The target was a thermonuclease family protein.

Target sequence: MKRAPLLLVLALVGCGGQASALPSVTISSCYDGDTCRTTEGEKVRLACIDTPELRGRNADPLPAKAARDYLRSRVVGKTVLIRRVDTDRYGRTVGDLYLKPFESVGLDLVRSGHAAVLQRYAKQCPWAD

Starting minibinder, the first template: QNKYKYTENDYERAERKREKLMMEFDQEMRKQAKKGASAEEMRKLQKQFDELFEKFDKIFTEMEKALSQ

The predicted pose of the binder on its target:
């Protein structure tokens, strides 16, 4: 009744790209170059970076709008991976966003000239340390 | 410019109004994203809210200048 079938295990090698089992979120909006909102209502502040301020006593509107518009072009309306690293006193999730495995949005902003690494918090991001 | 054009209470009131606008922006963008609005539609809506935020940002700049000296 029972037979011992030969188990042919086909190993799929070279399936690229899927390095992380991070949870995902869908970005509904971004307010500035480092703060977005998800479709589930989560406020996300990008970990490890700072961008120019749109308003306040240290506002720098031209580069601040450029950073905002760049971030929006990359993430708004998209499902992205998130590494949640903290919750700040304002109820924001401090998190690193990824468009693709190993492609941090925060690092992209730094390399494009829109953001700087916040040295105080650089330990939260592997690419910032 | 008029030194007493703005008070700290004016600043606080404007901040609360801007926060309310931010909440309305969030709710509308989340609603549209959940409904499957296109990236183009979401971009246009974002632009409309940006124009409102820019009016507040101009006022904040004026108030901060006046209140700081």
């Amino acid at each position: 009744m029972k037979r011992a079938p030969l188990l042919l295990v086909l190993a799929l090698v070279g399936c690229g790209g899927q390095a992380s089992a991070l949870p995902s979120v869908t970005i509904s909006s971004c307010y500035d170059g480092d703060t977005c909102r998800t479709t589930e209502g989560e406020k996300v502040r990008l970990a490890c970076i700072d961008t120019p301020e749109l308003r306040g006593r240290n506002a720098d509107p031209l580069p601040a709008k450029a950073a905002r518009d760049y971030l929006r072009s990359r993430v708004v309306g998209k499902t992205v991976l998130i590494r949640r690293v903290d919750t700040d006193r304002y109820g924001r999730t401090v998190g690193d966003l990824y468009l693709k495995p190993f492609e941090s949005v925060g690092l992209d902003l730094v390399r494009s000239g829109h953001a700087a690494v916040l040295q105080r918090y650089a330990k939260q991001c592997p690419w910032a340390d | 410019q008029n030194k007493y054009k703005y008070t700290e209470n004016d600043y606080e009131r404007a901040e609360r109004k801007r926060e309310k606008l931010m909440m309305e922006f969030d709710q509308e963008m989340r609603k549209q994203a959940k409904k499957g609005a296109s990236a183009e539609e979401m971009r246009k809506l974002q632009k409309q809210f940006d124009e409102l935020f820019e009016k507040f940002d101009k006022i904040f700049t004026e108030m901060e200048k006046a209140l700081s000296q």

All structures and outcomes described here were predicted computationally, and none has been tested by experiment.

The first step was D26M. Binder Asp26, on helix 1, lay against target Arg37 and formed a salt bridge with it. Predicted binding was reduced, and the template kept Asp26. The variant could not be placed reliably on the target; a hydrophobic methionine probably suited this polar patch less well than a short carboxylate did.

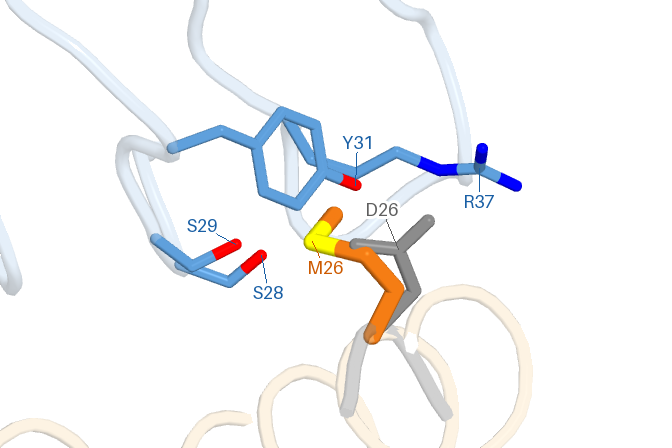
D26M overlaid on the template's pose near target Ser28 and Arg37, with the old side chain gray, the new one orange and target residues blue. Throughout, dashed lines are the polar contacts of just the one model drawn; some don't hold up in repeat predictions, and the text doesn't count them.

Next came Q46E on helix 2, where binder Gln46 touched target Arg72 and hydrogen-bonded to it. This improved predicted binding, and the variant became the template. Glu46 formed a salt bridge with Arg72, while binder Met29 lost contact with target Ser28. The gain likely came from adding a complementary charge with almost no change in shape.

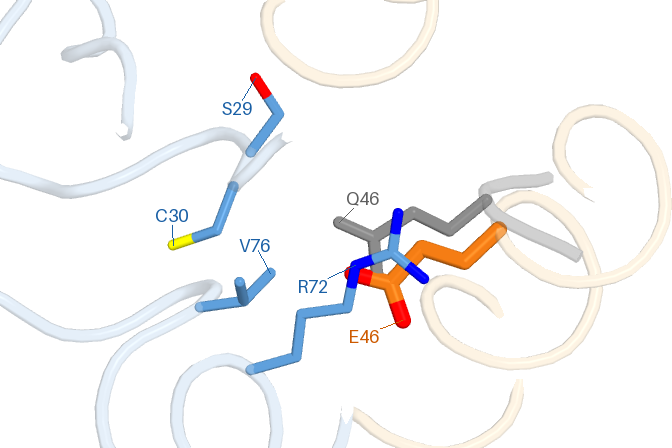
Q46E with target Ser29, Cys30, Arg72 and Val76.

M42W replaced binder Met42, which rested on target Val76 and Gly77. Predicted binding fell sharply, so the mutation was dropped. No dependable binding mode emerged, possibly because the rigid indole was too large for a space that a flexible methionine could fit.

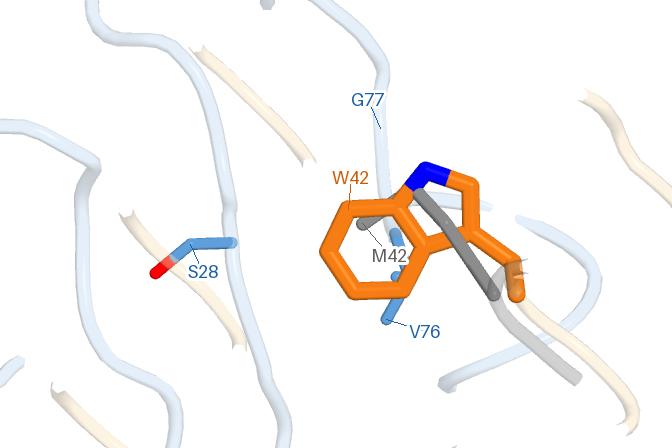
M42W overlaid on the template's pose beside target Ser28, Val76 and Gly77.

The following step paired E15D with D57W. Binder Glu15 only grazed target Arg55, whereas binder Asp57 lay against that loop residue and made a salt bridge to it. The pair greatly reduced predicted binding and was discarded. The modelled complex was uncertain. Trading the salt bridge for a bulky ring was a plausible cause, but neither mutation was tried alone.

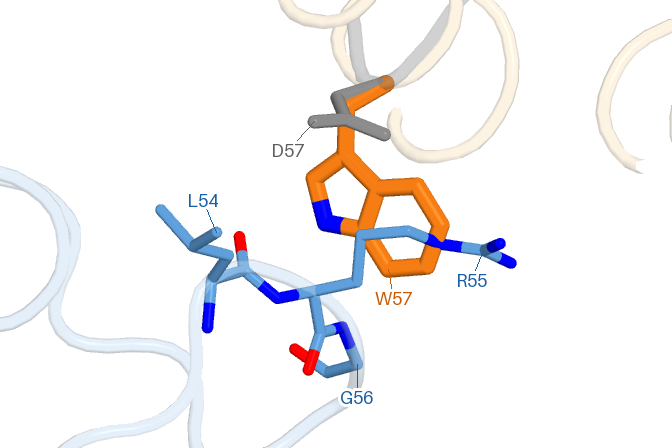
D57W overlaid on the template's pose near target Leu54, Arg55 and Gly56.

K34R altered binder Lys34, which touched target Thr39 from helix 1. Predicted binding was essentially unchanged, and the template retained lysine. Arg34 kept the contact and added a hydrogen bond to the Thr39 backbone, which apparently contributed little.

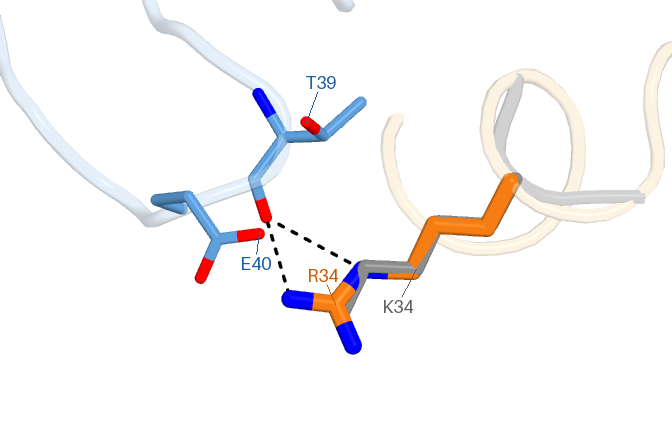
K34R beside target Thr39 and Glu40.

In F25H, the residue replaced was binder Phe25, whose ring sat against target Ser29 and Tyr31. The result was reduced predicted binding, and Phe25 stayed. The new contacts could not be assigned with confidence. A smaller, more polar ring may have covered this surface less effectively.

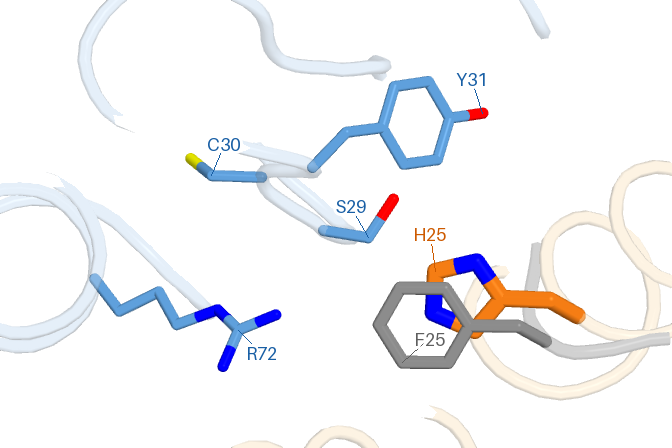
F25H with target Ser29, Cys30, Tyr31 and Arg72.

E46V returned to binder Glu46, the salt-bridge partner of target Arg72. Predicted binding dropped steeply, leaving the template as it was. The variant had no reliable placement. Valine can offer neither glutamate's charge nor glutamine's hydrogen bond, which suggested that Arg72 needed a polar partner long enough to reach it.

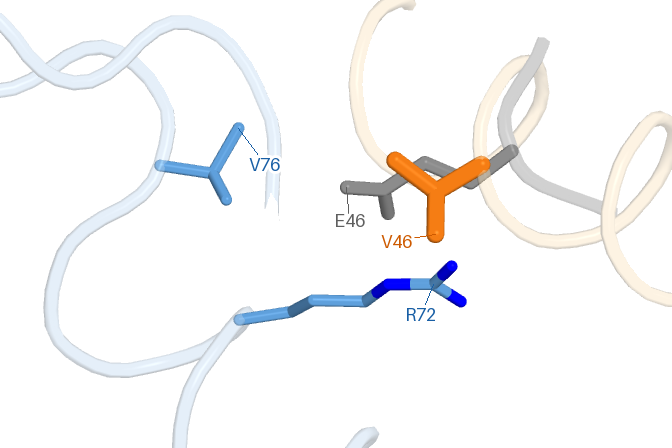
E46V overlaid on the template's pose near target Arg72 and Val76.

R30F changed binder Arg30, which lay across target Ser28, Thr39 and Gly41. A large reduction in predicted binding followed, and the mutation was set aside. With no trustworthy complex to inspect, one possible explanation was that a broad, rigid ring fitted poorly against this polar strand and loop.

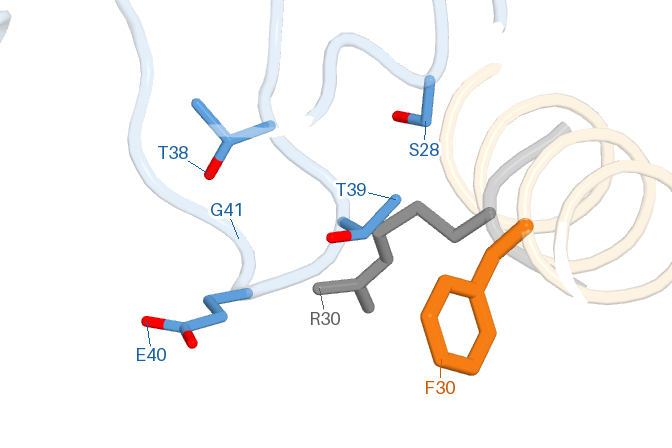
R30F near target Ser28, Thr39 and Gly41.

E54D shortened binder Glu54, which formed a salt bridge from helix 2 to target Lys65. Predicted binding improved, and Asp54 was carried forward. It made the same salt bridge, so the contacts did not explain the gain.

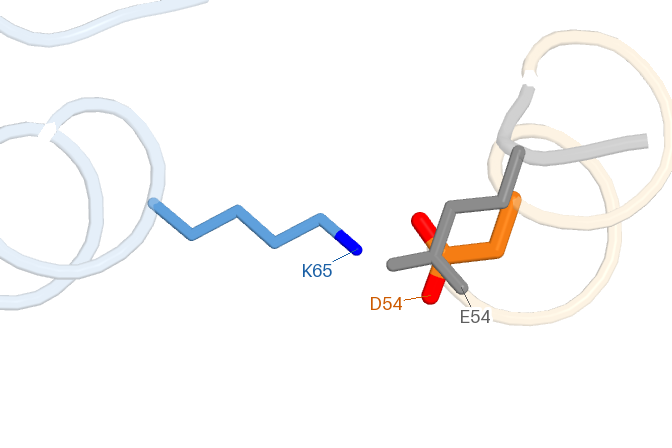
E54D facing target Lys65.

R18A and D54Y were then made together. Binder Arg18 pressed against target Arg55 despite their like charges, and binder Asp54 paired with target Lys65. Predicted binding was much reduced, and neither mutation was kept. No clear binding mode remained. Lost packing at position 18, lost charge at position 54, or both could have been responsible.

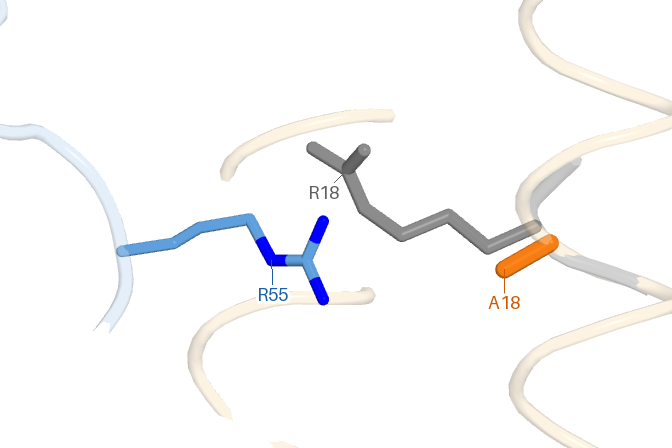
R18A overlaid on the template's pose beside target Arg55.

R18T changed only binder Arg18, the neighbor of target Arg55. This also reduced predicted binding severely, and the template was retained. The variant's position on the target was uncertain. Removing the charge repulsion was evidently not enough, perhaps because threonine was too short to preserve the packing.

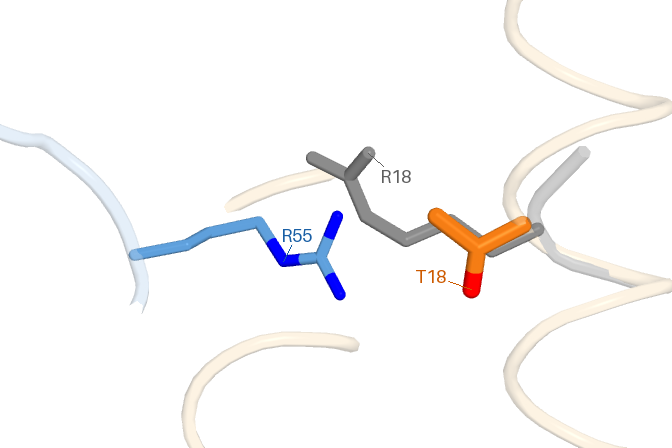
R18T overlaid on the template's pose beside target Arg55.

M42L revisited binder Met42 and its contacts with target Val76 and Gly77. With improved predicted binding, this variant became the template. Leu42 touched only Val76, but elsewhere binder Met29 and Arg30 gained contacts with target Ser28 and Gly41, respectively, and binder Glu46 hydrogen-bonded to the backbone of target Cys30. The compact leucine may have let both helices settle more snugly.

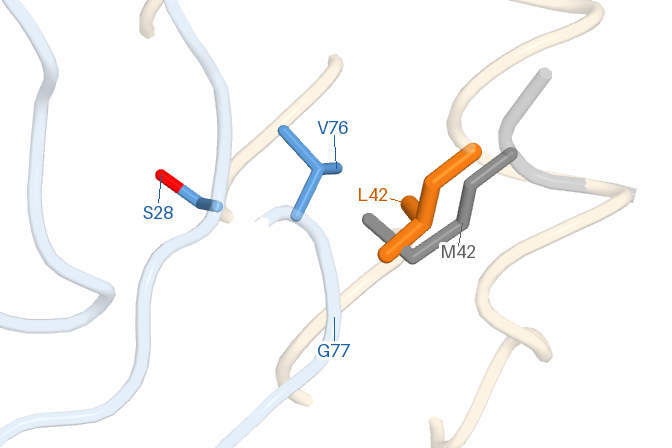
M42L with target Ser28, Val76 and Gly77.

The next step combined L42F, at the binder's contact with target Val76, and D57S, at its salt bridge with target Arg55. Predicted binding was strongly reduced, so both were dropped. The complex could not be modelled confidently. Crowding by an aromatic ring would have echoed M42W, although the missing carboxylate may also have mattered.

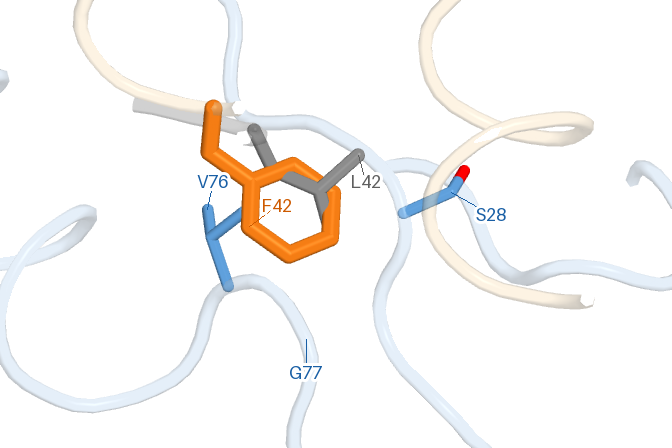
L42F with target Ser28, Val76 and Gly77.

R18Y came with F60I. Binder Arg18 now hydrogen-bonded to target Tyr31 while still lying against target Arg55, which binder Phe60 only brushed. The pair improved predicted binding and entered the template. Tyr18 and Ile60 both packed against Arg55, and the tyrosine also hydrogen-bonded to it. Binder Thr61 and Glu64 gained hydrogen bonds to the backbone of target Gly56 and Arg57, respectively, while binder Arg30 lost contact with target Ser28. Tyrosine plausibly supplied arginine's reach without its repulsion, but its share could not be separated from that of Ile60.

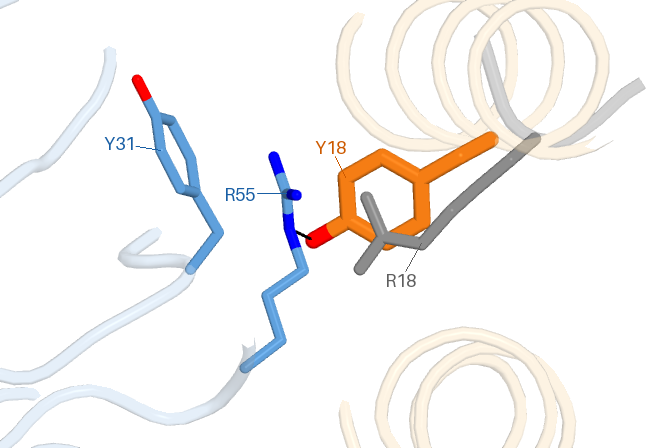
R18Y near target Tyr31 and Arg55.

F25L and D26H altered adjacent binder residues: Phe25, against target Ser29 and Tyr31, and Asp26, paired with target Arg37. Predicted binding suffered a large reduction, and the template kept both original residues. No reliable contacts could be read. As single mutations at each site had already been unfavorable, losing either the ring or the acid may have contributed.

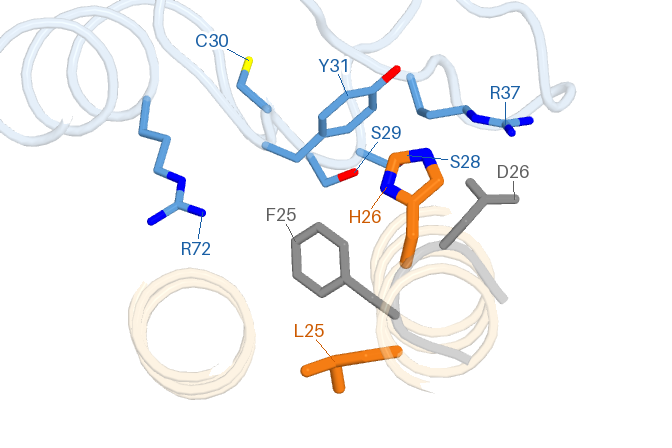
F25L and D26H overlaid on the template's pose near target Ser29, Tyr31 and Arg37.

M22E and A33I followed on helix 1, where binder Met22 touched target Tyr31 and binder Ala33 touched target Ser28. Predicted binding was improved, and both were adopted. Glu22 kept the Tyr31 contact and added a salt bridge to target Lys43, while Ile33 reached target Gly77 as well as Ser28. Binder Asp26 exchanged its salt bridge for hydrogen bonds to target Ser28 and Ser29. Binder Arg30 regained target Ser28 and left Thr38, and binder Met29 lost Ser28. The new charge pair, the fuller packing or these rearrangements could each have helped.

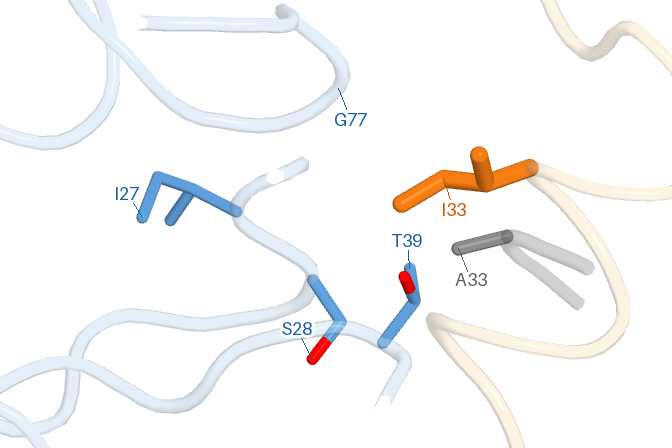
A33I with target Ile27, Ser28, Thr39 and Gly77.

K65T replaced the binder's own Lys65, which leaned on target Arg57 near the end of helix 2. Predicted binding stayed about level, and the mutation was not carried forward. Thr65 scarcely reached Arg57, suggesting that this peripheral contact mattered little.

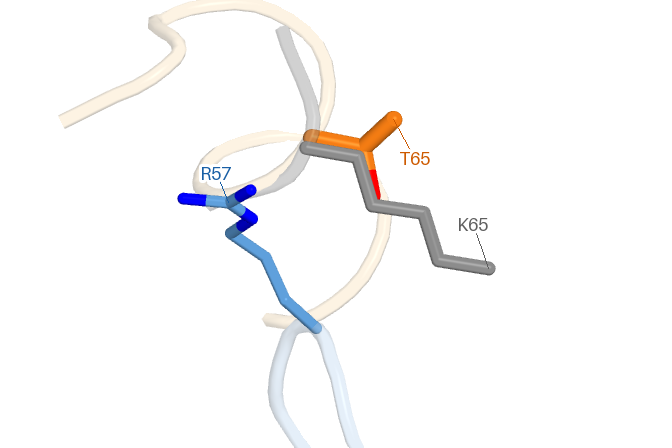
K65T beside target Arg57.

R30T shortened binder Arg30, then in contact with target Ser28 and Thr39. There was no appreciable change in predicted binding, so arginine remained. Thr30 kept only the Thr39 contact. Although the template had changed since R30F, this suggested that the ring, more than the loss of arginine, had caused that earlier reduction.

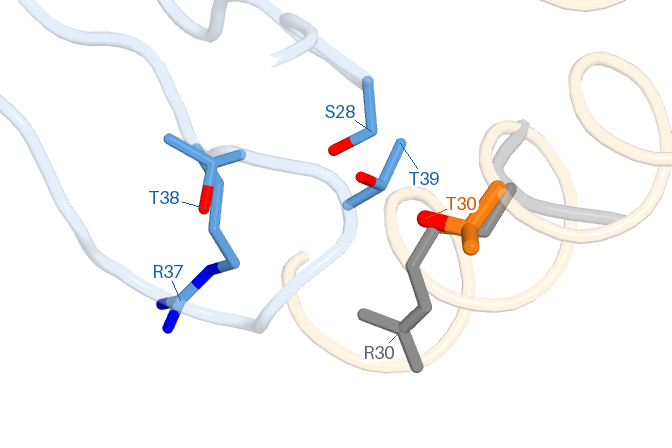
R30T with target Ser28, Arg37, Thr38 and Thr39.

The best design was the template left by the M22E and A33I step, which also carried R18Y, M42L, Q46E, E54D and F60I. Its predicted binding was greatly improved over the start, and its interface was modelled with confidence.

Final sequence: QNKYKYTENDYERAERKYEKLEMEFDQEMRKQIKKGASAEELRKLEKQFDELFDKFDKIITEMEKALSQ

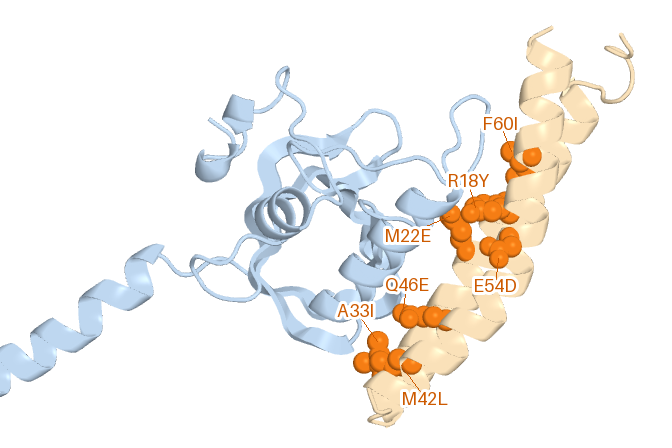
The whole final complex, with the target pale blue, the binder pale orange and side chains that differ from the start as orange spheres.

Overall, the predictions favored a binder that met this target's basic surface with acids. On helix 2, Glu46 paired with target Arg72, Asp50 (never varied) with target Arg68 and Arg72, and Asp54 with target Lys65. On helix 1, Glu22 paired with target Lys43, and Asp26 suited the polar patch of target Ser28, Ser29 and Arg37. For packing, they favored binder Phe25 against target Tyr31 and a compact aliphatic Leu42 against target Val76. Binder Tyr18 and Ile60 joined Asp57 around target Arg55, and binder Ile33 reached target Gly77, although the mutations at 18, 22, 33 and 60 were favored only in pairs.

Binder positions 30, 34 and 65 each tolerated a polar replacement. The predictions argued against aromatic bulk at 30 or 42, a short side chain at 18, histidine at 25, and hydrophobic replacements for the acids at 26 and 46. On weaker evidence from paired mutations, they also favored keeping the acids at 54 and 57.